# Mutating a minibinder against a Bacillales acetyltransferase

The binder covers a largely nonpolar patch on an acetyltransferase from Bacillales, where the end of a helix meets neighboring strands, loops and the N-terminus. Charged and polar side chains border the patch. All structures and binding outcomes described here are computed, and none is measured.

Target sequence: MRIHSNILSLRKTEEKDLEFVLAAERSEDNRPFIGQWTAEQHRAALHDAGMLHLVIETDMGEPAGYVIVTGLQNANLSVCIQRIVIERKGRGYGKEMLPLLIRWLFRSTPVHRLWLDVREHNVRARHLYETVGFVYEGTLRDCVMTENGFESEHILSILRPEYEAGR

Starting binder, 64 residues: DDNFTPDELEFFEVVAPFFLPYFASKGADPATFRSEKRDGKLRLYNDDYLLAIDVEGDWTVRRR

A model of the two together, with the target as the first chain:
Amino acid sequence: MRIHSNILSLRKTEEKDLEFVLAAERSEDNRPFIGQWTAEQHRAALHDAGMLHLVIETDMGEPAGYVIVTGLQNANLSVCIQRIVIERKGRGYGKEMLPLLIRWLFRSTPVHRLWLDVREHNVRARHLYETVGFVYEGTLRDCVMTENGFESEHILSILRPEYEAGR
Amino acid sequence: DDNFTPDELEFFEVVAPFFLPYFASKGADPATFRSEKRDGKLRLYNDDYLLAIDVEGDWTVRRR
Repeated sequence: MRIHSNILSLRKTEEKDLEFVLAAERSEDNRPFIGQWTAEQHRAALHDAGMLHLVIETDMGEPAGYVIVTGLQNANLSVCIQRIVIERKGRGYGKEMLPLLIRWLFRSTPVHRLWLDVREHNVRARHLYETVGFVYEGTLRDCVMTENGFESEHILSILRPEYEAGR
Repeated sequence: DDNFTPDELEFFEVVAPFFLPYFASKGADPATFRSEKRDGKLRLYNDDYLLAIDVEGDWTVRRR
């Protein structure tokens, strides 16, 4: 599987990566913006044919984050990038990784609709998603209960004809 | 070379699930597909359809 650039690659997450995965999603910089899974949930995802759990690695082989893709067997060819976590923020890893993953999904699979959600207060991530071609669809009102109250999420997507028109 | 390399097997195992609903939407039973390596490509086929995909991710489907 070849999802890489000069500075990053994506590879399948392995059992040995789970300490890094859990630490990254629980960090102060990520915790306000993403869901939290138990070790058992992450482990189950490693063996679920409907999911793709990937580690983001630097060119030096260091883990820099992870991604969870779901809906691989969705009957409507609708695939979700369910979670994107960057451990080393400020290095452009999100801007480098996301186009690689989008390109790979559209080139290597029959996906029609690639979608994600983003917490309404995560303005920086929404801006990145729109910059790489995601289009706003709507907002799920108060869909997440957090320790600080209920939060809404924006839904954004790319359709295959849009991807192909831009490439 | 008729054998899949480890990299080819990983790629094929990762992408094959994405094609199951695609073929189901065309009325094809996923259980009827066979696989082979030919001309450097991974092929999934039955009597009605042929999917060919290479490790670079480009794929085609044709009706047989």

The binder's first helix supplies most of the starting interface. Its F11 and V14 lie against target M1 and W104, while its F18 sits among target L72, V79, L105 and T109. Binder F19 and Y22 both meet target P110, and binder P17 and P21 face the target loop around Q73. Near the other end of the chain, binder residues 56 to 59 add salt bridges and hydrogen bonds.

All mutations are in the binder. Each variant is made from and compared with the baseline, meaning the best design up to that point.

## F19R+L20I

With F19R+L20I, predicted affinity decreases sharply. In the baseline, binder F19 rests on target T109 and P110, while binder L20 only grazes target Q73. The variant has no reliable bound structure. Putting a charge where a ring covers proline is the likelier cause, though the mutations are not separated.

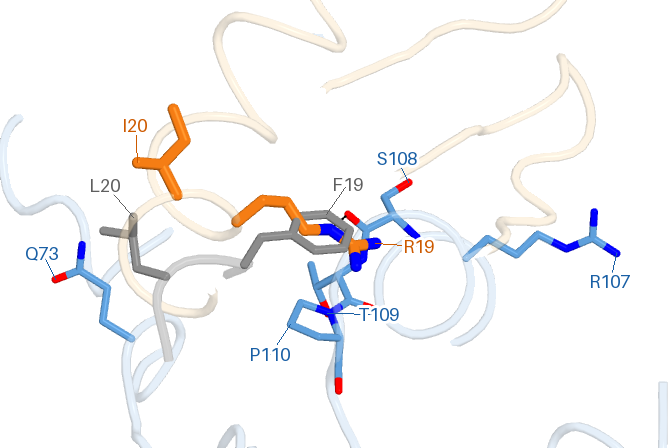
F19R+L20I beside target Q73, T109 and P110, with old side chains in gray, new ones in orange and target residues in blue. Here and below, any dashes link polar atoms that lie close in one sampled model; a bond that most other predictions lack is treated as absent in the text.

## F11V+F18Q

F11V+F18Q also brings a large decrease in predicted affinity. Binder F11 normally covers target M1, W104 and S108, and binder F18 fills the nonpolar area around target L72, V79 and L105. Valine has less reach and glutamine is polar, so both sites plausibly lose packing, but the new complex is too uncertain to confirm this.

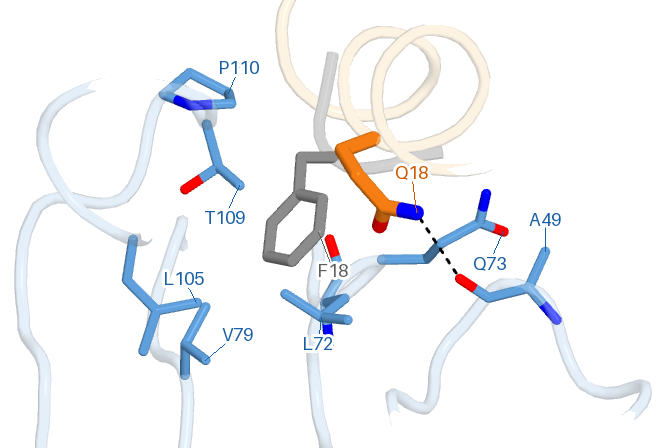
F18Q among target L72, V79, L105 and T109.

## F11L+V14F

Predicted affinity decreases steeply for F11L+V14F, and the binder cannot be placed with confidence. Both positions stay hydrophobic, which suggests that shape matters around target M1 and W104. Leucine lacks the flat face of binder F11, and phenylalanine may crowd the space that binder V14 occupies beside target K12 and L52.

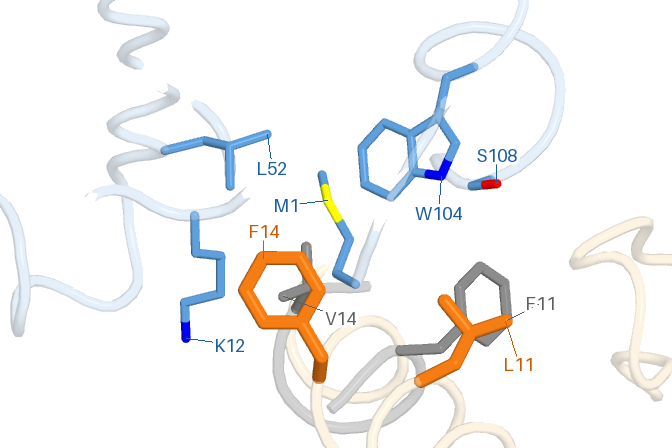
F11L+V14F near target M1, K12, L52 and W104.

## F18N+F19Q

F18N+F19Q greatly decreases predicted affinity. Amides replace the adjacent binder rings that span the target from L72 to P110, and no dependable binding mode emerges. Amides are costly to bury without hydrogen-bond partners, so they probably suit this stretch poorly.

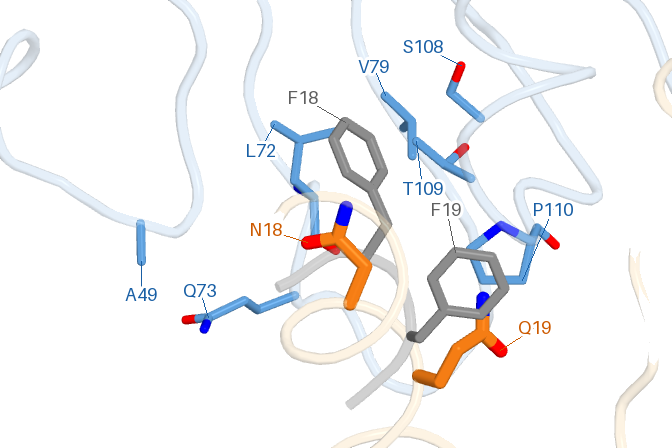
F18N+F19Q with target L72, V79, T109 and P110.

## V14Q

V14Q alone decreases predicted affinity. The glutamine still touches target L52 but gives up valine's contacts with target M1, K12 and W104. Binder F11 also loses target M1, and binder F18 loses target V79. Binder E10 trades packing against target K12 for a salt bridge, apparently too little to make up for a compact nonpolar side chain at position 14.

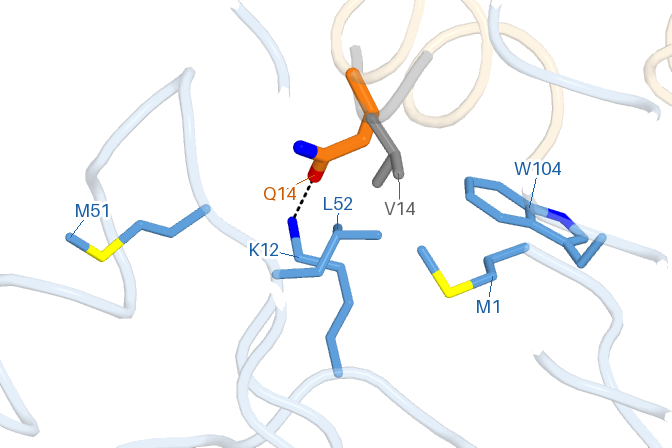
V14Q beside target M1, K12, L52 and W104.

## F18W+G57K

For F18W+G57K, the decrease in predicted affinity is large, and the bound geometry is unresolved. Tryptophan may be too big for the site of binder F18 between target L72 and T109. Alternatively, lysine may disturb the backbone hydrogen bond from binder G57 to target S108, since glycine allows conformations that other residues resist.

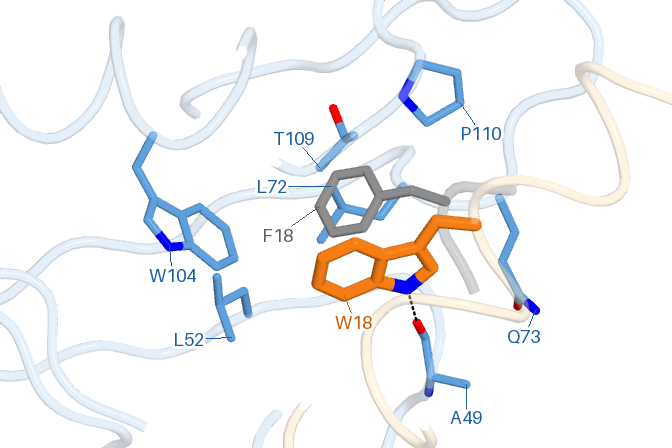
F18W among target L52, L72, W104 and T109.

## V14S+F19Y

V14S+F19Y decreases predicted affinity by a wide margin. Serine offers little of valine's nonpolar surface to target L52 and W104, while tyrosine adds a hydroxyl to the ring lying on target T109 and P110. The serine echoes the polar change in V14Q, but without a trustworthy structure or a separate variant, either mutation could be responsible.

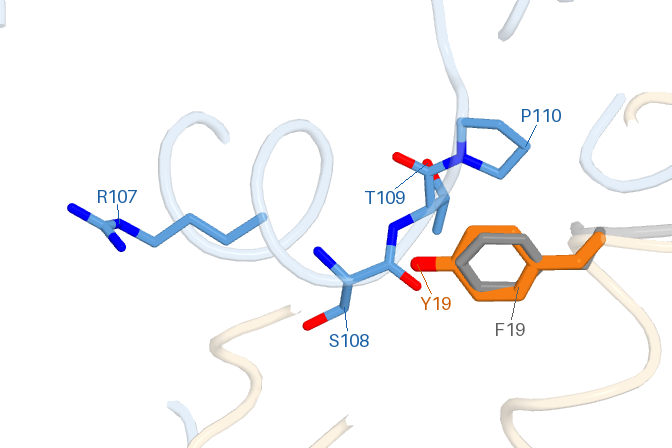
F19Y next to target S108, T109 and P110.

## Y22S

Predicted affinity decreases with Y22S. The tyrosine bridges target L77 and P110, whereas serine reaches only L77. Contacts shift along the helix too: binder E10 gains target M1 and binder P17 gains target A49, but binder V14 loses target L52 and W104, and binder F18 loses target V79. The ring may therefore help seat the whole helix.

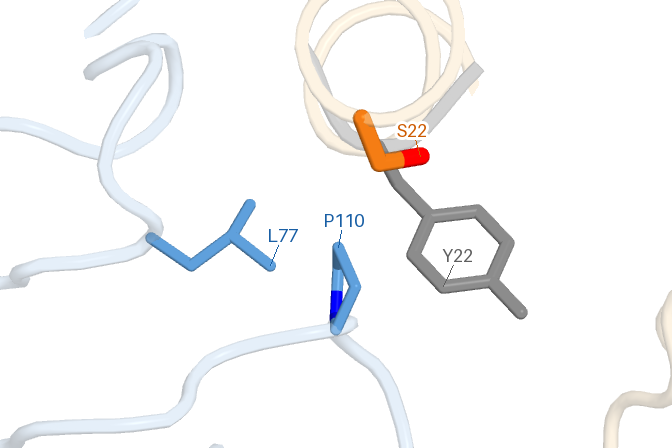
Y22S facing target L77 and P110.

## Y22A+E56V

Y22A+E56V produces a major decrease in predicted affinity and leaves no credible complex. Alanine removes the ring over target L77 and P110, and valine cannot keep the salt bridge between binder E56 and target R2. The loss of the ring fits the Y22S result, while the salt bridge's share is unknown.

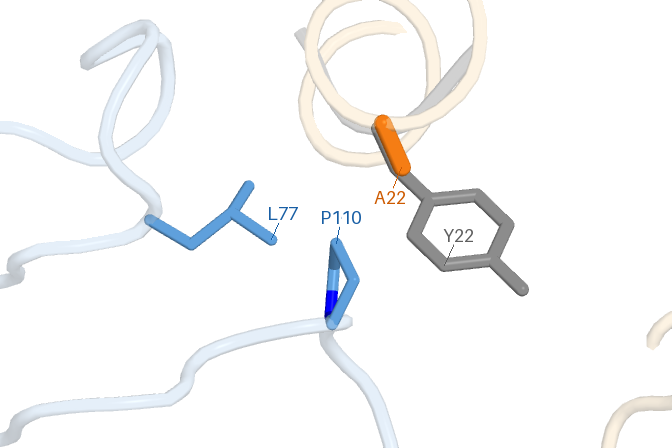
Y22A opposite target L77 and P110.

## G57D+W59S

With G57D+W59S, predicted affinity decreases markedly, and the binder's position becomes uncertain. In the baseline, binder G57 and W59 hydrogen-bond to the target backbone from R107 to T109, and the tryptophan lies across target S108, T109 and P110. Losing both glycine's flexibility and the large ring probably loosens this second contact region.

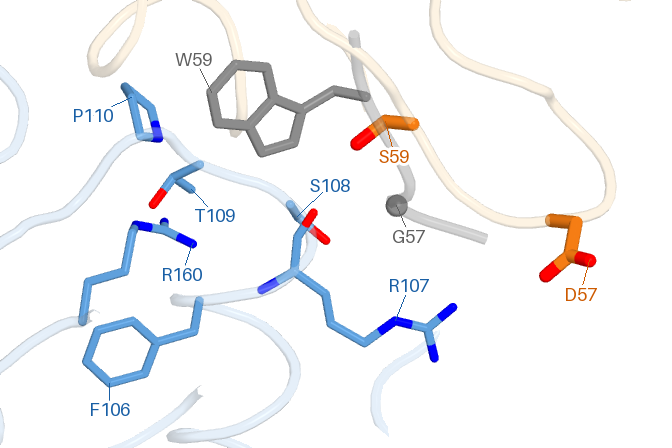
G57D+W59S laid onto the baseline's pose, near target R107, S108, T109 and P110.

## P17I+A24R

P17I+A24R increases predicted affinity and becomes the baseline. Binder P17 touches only target Q73, whereas isoleucine also reaches target A49 and L72 and restores a backbone NH within the helix. Binder R24 merely brushes target Q73, so isoleucine is the more plausible contributor, although it is not tested alone.

Further along the interface, binder D7 and E10 gain contact with target M1 as binder F11 loses it. Binder V14 no longer meets target K12 or W104.

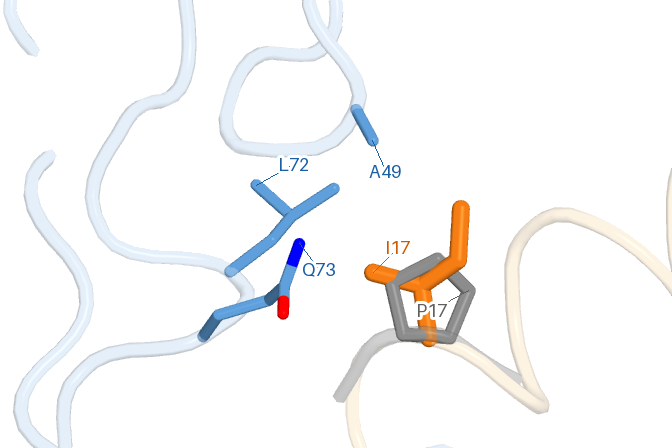
P17I beside target A49, L72 and Q73.

## D7M+V14F

Against the new baseline, D7M+V14F strongly decreases predicted affinity and gives no reliable placement. Methionine lacks the carboxylate of binder D7, a residue that hydrogen-bonds to the backbone of target M1. Phenylalanine again adds bulk beside target M1 and L52. Both variants containing V14F fare badly, which suggests limited room, though each carries another mutation.

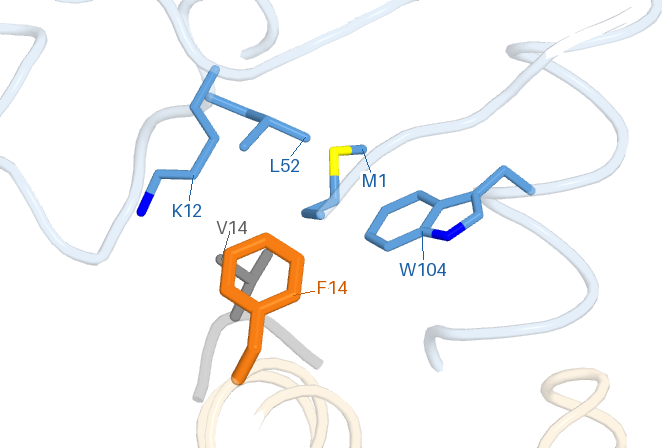
V14F among target M1, K12, L52 and W104.

## F19W+R62E

Predicted affinity increases with F19W+R62E, and both mutations are carried forward. Tryptophan keeps the packing on target T109 and P110 and adds a hydrogen bond to the backbone of target S108, which its ring NH can donate and phenylalanine's ring cannot. Binder D7 gains a backbone hydrogen bond with target M1, while some packing elsewhere is lost, including binder V15 on target S108.

Binder position 62 has no lasting target contact before or after. The contacts thus point to W19, without excluding an indirect effect of the charge reversal.

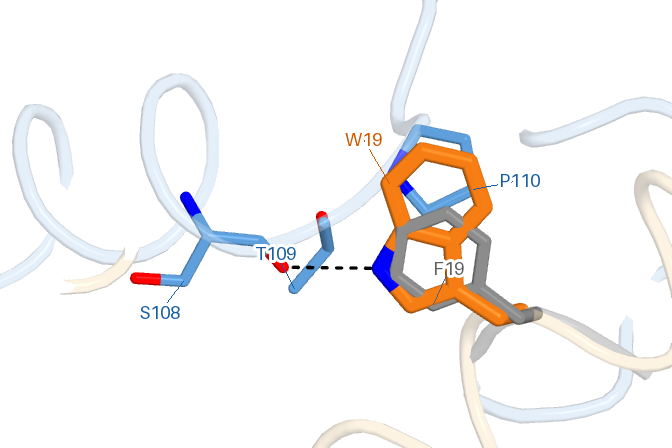
F19W against target S108, T109 and P110.

## P21A

P21A increases predicted affinity and joins the baseline. Alanine touches target Q73 just as proline does, and the only new contact is between binder S25 and target A75. Because alanine favors helices and proline interrupts their hydrogen bonding, a more regular helix may explain the gain.

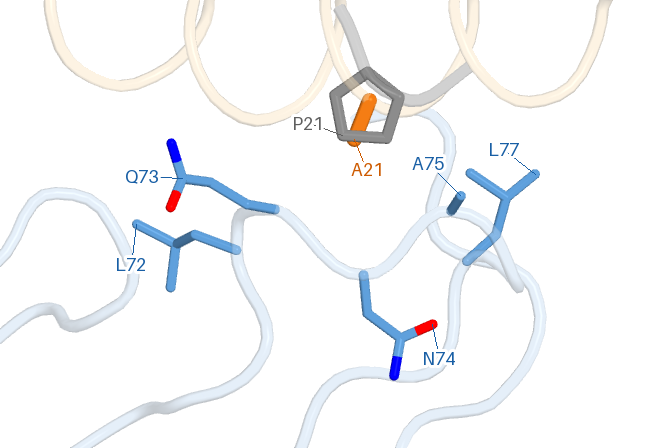
P21A alongside target Q73, N74, A75 and L77.

## I17P+W19F

I17P+W19F, which restores two starting residues, decreases predicted affinity. Proline loses target A49 and L72, and phenylalanine still packs but lacks the hydrogen bond to target S108. Binder D7 also loosens its hold on target M1. Since binder R24 and E62 remain, the result supports the value of I17 and W19 as a pair, without dividing the credit.

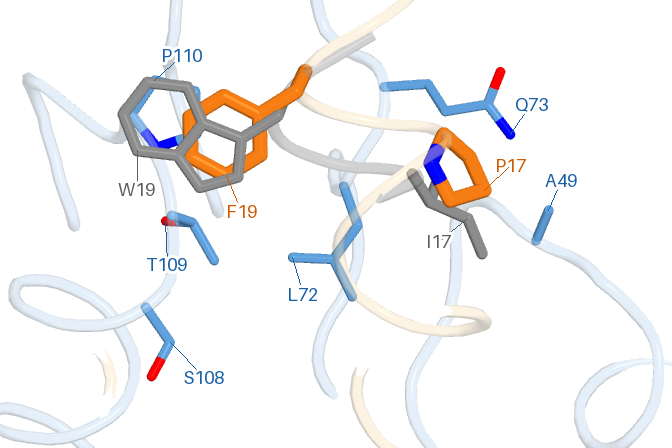
I17P+W19F with target A49, L72, Q73, S108 and P110.

## A21W+G57D

A21W+G57D causes a large decrease in predicted affinity. Despite its size, tryptophan contacts only target Q73, as alanine does, while aspartate forms a salt bridge with target R107. Binder F18 picks up target L77, P110 and V111, but binder D7 loses contacts with target M1 and binder I17 loses target A49. The helix seems to shift into a less favorable position, and either mutation could drive that.

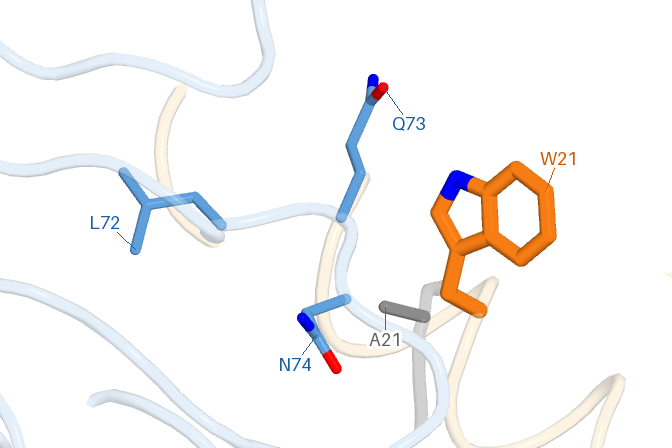
A21W near target L72, Q73 and N74.

## I17W+F18V

Predicted affinity decreases for I17W+F18V. Tryptophan retains target A49 but loses target L72 and Q73. Valine keeps target L72 and T109 but falls short of target V79, W104 and L105. A larger side chain at binder position 17 apparently cannot replace the reach of the ring at 18.

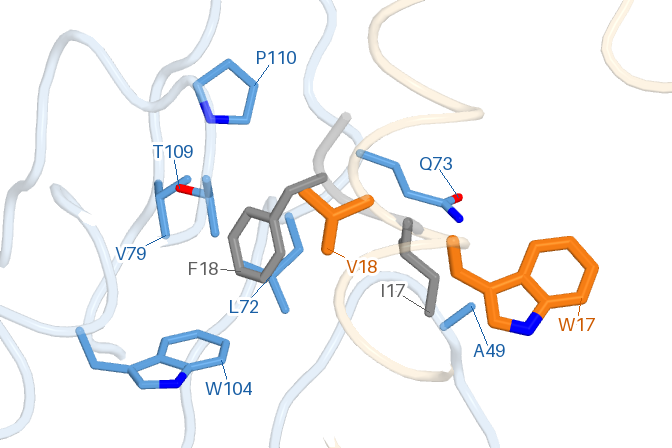
I17W+F18V among target A49, L72, V79, W104 and T109.

## F11Y

F11Y leaves predicted affinity essentially unchanged, so the baseline keeps F11. Tyrosine preserves the packing on target W104 and S108 and adds a hydrogen bond to S108. That bond may only repay the cost of taking the hydroxyl out of water.

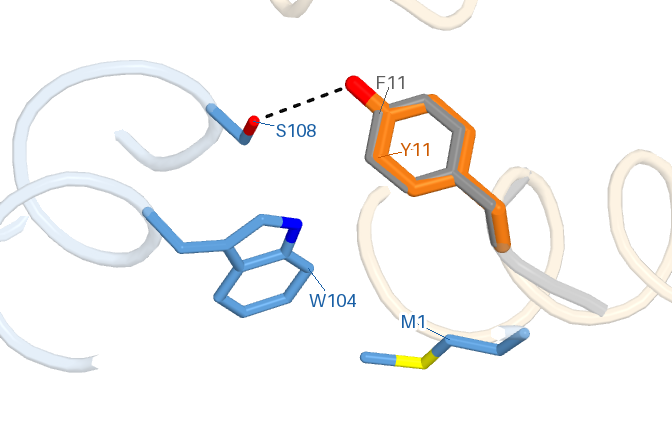
F11Y beside target M1, W104 and S108.

## P17I+F19W+P21A+A24R+R62E

The best design carries P17I+F19W+P21A+A24R+R62E. Its predicted affinity is far higher than that of the starting binder, and its interface is modelled with confidence.

Final sequence: DDNFTPDELEFFEVVAIFWLAYFRSKGADPATFRSEKRDGKLRLYNDDYLLAIDVEGDWTVERR

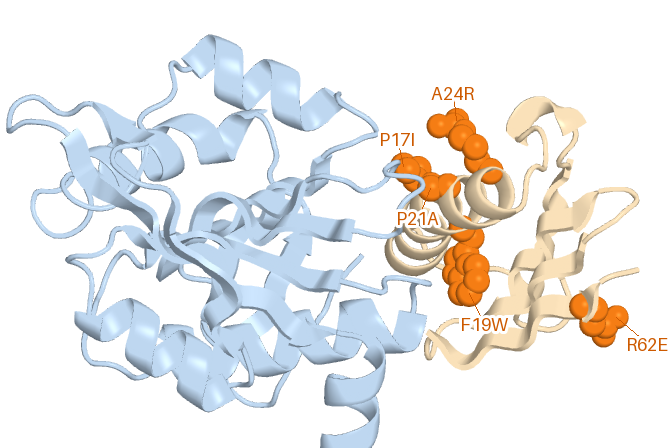
The whole final complex, with the target in pale blue, the binder in pale orange and side chains that differ from the start as orange spheres.

The predictions favor a regular helix with a closely fitted nonpolar face. At its center, binder F18 reaches target L72, V79, W104, L105 and T109. Binder position 19 suits an aromatic ring over target P110, apparently best as a tryptophan that also bonds to the backbone of target S108, and binder Y22 links target L77 and P110. In place of the helix's prolines, the favored residues are a branched aliphatic at 17 and alanine at 21. Binder position 14 suits a compact hydrophobe such as valine, while 11 accepts phenylalanine or tyrosine against target W104.

At the edges, the favored design holds target M1 with binder D7 and E10, and target R107 with binder E56, D58 and W59. The predictions argue against a polar residue at binder position 14 or a small one at 22. On the evidence of paired mutations only, they also discourage bulk at 14 or 21, nonaromatic polar residues at 19, and replacing binder F18, G57 or W59.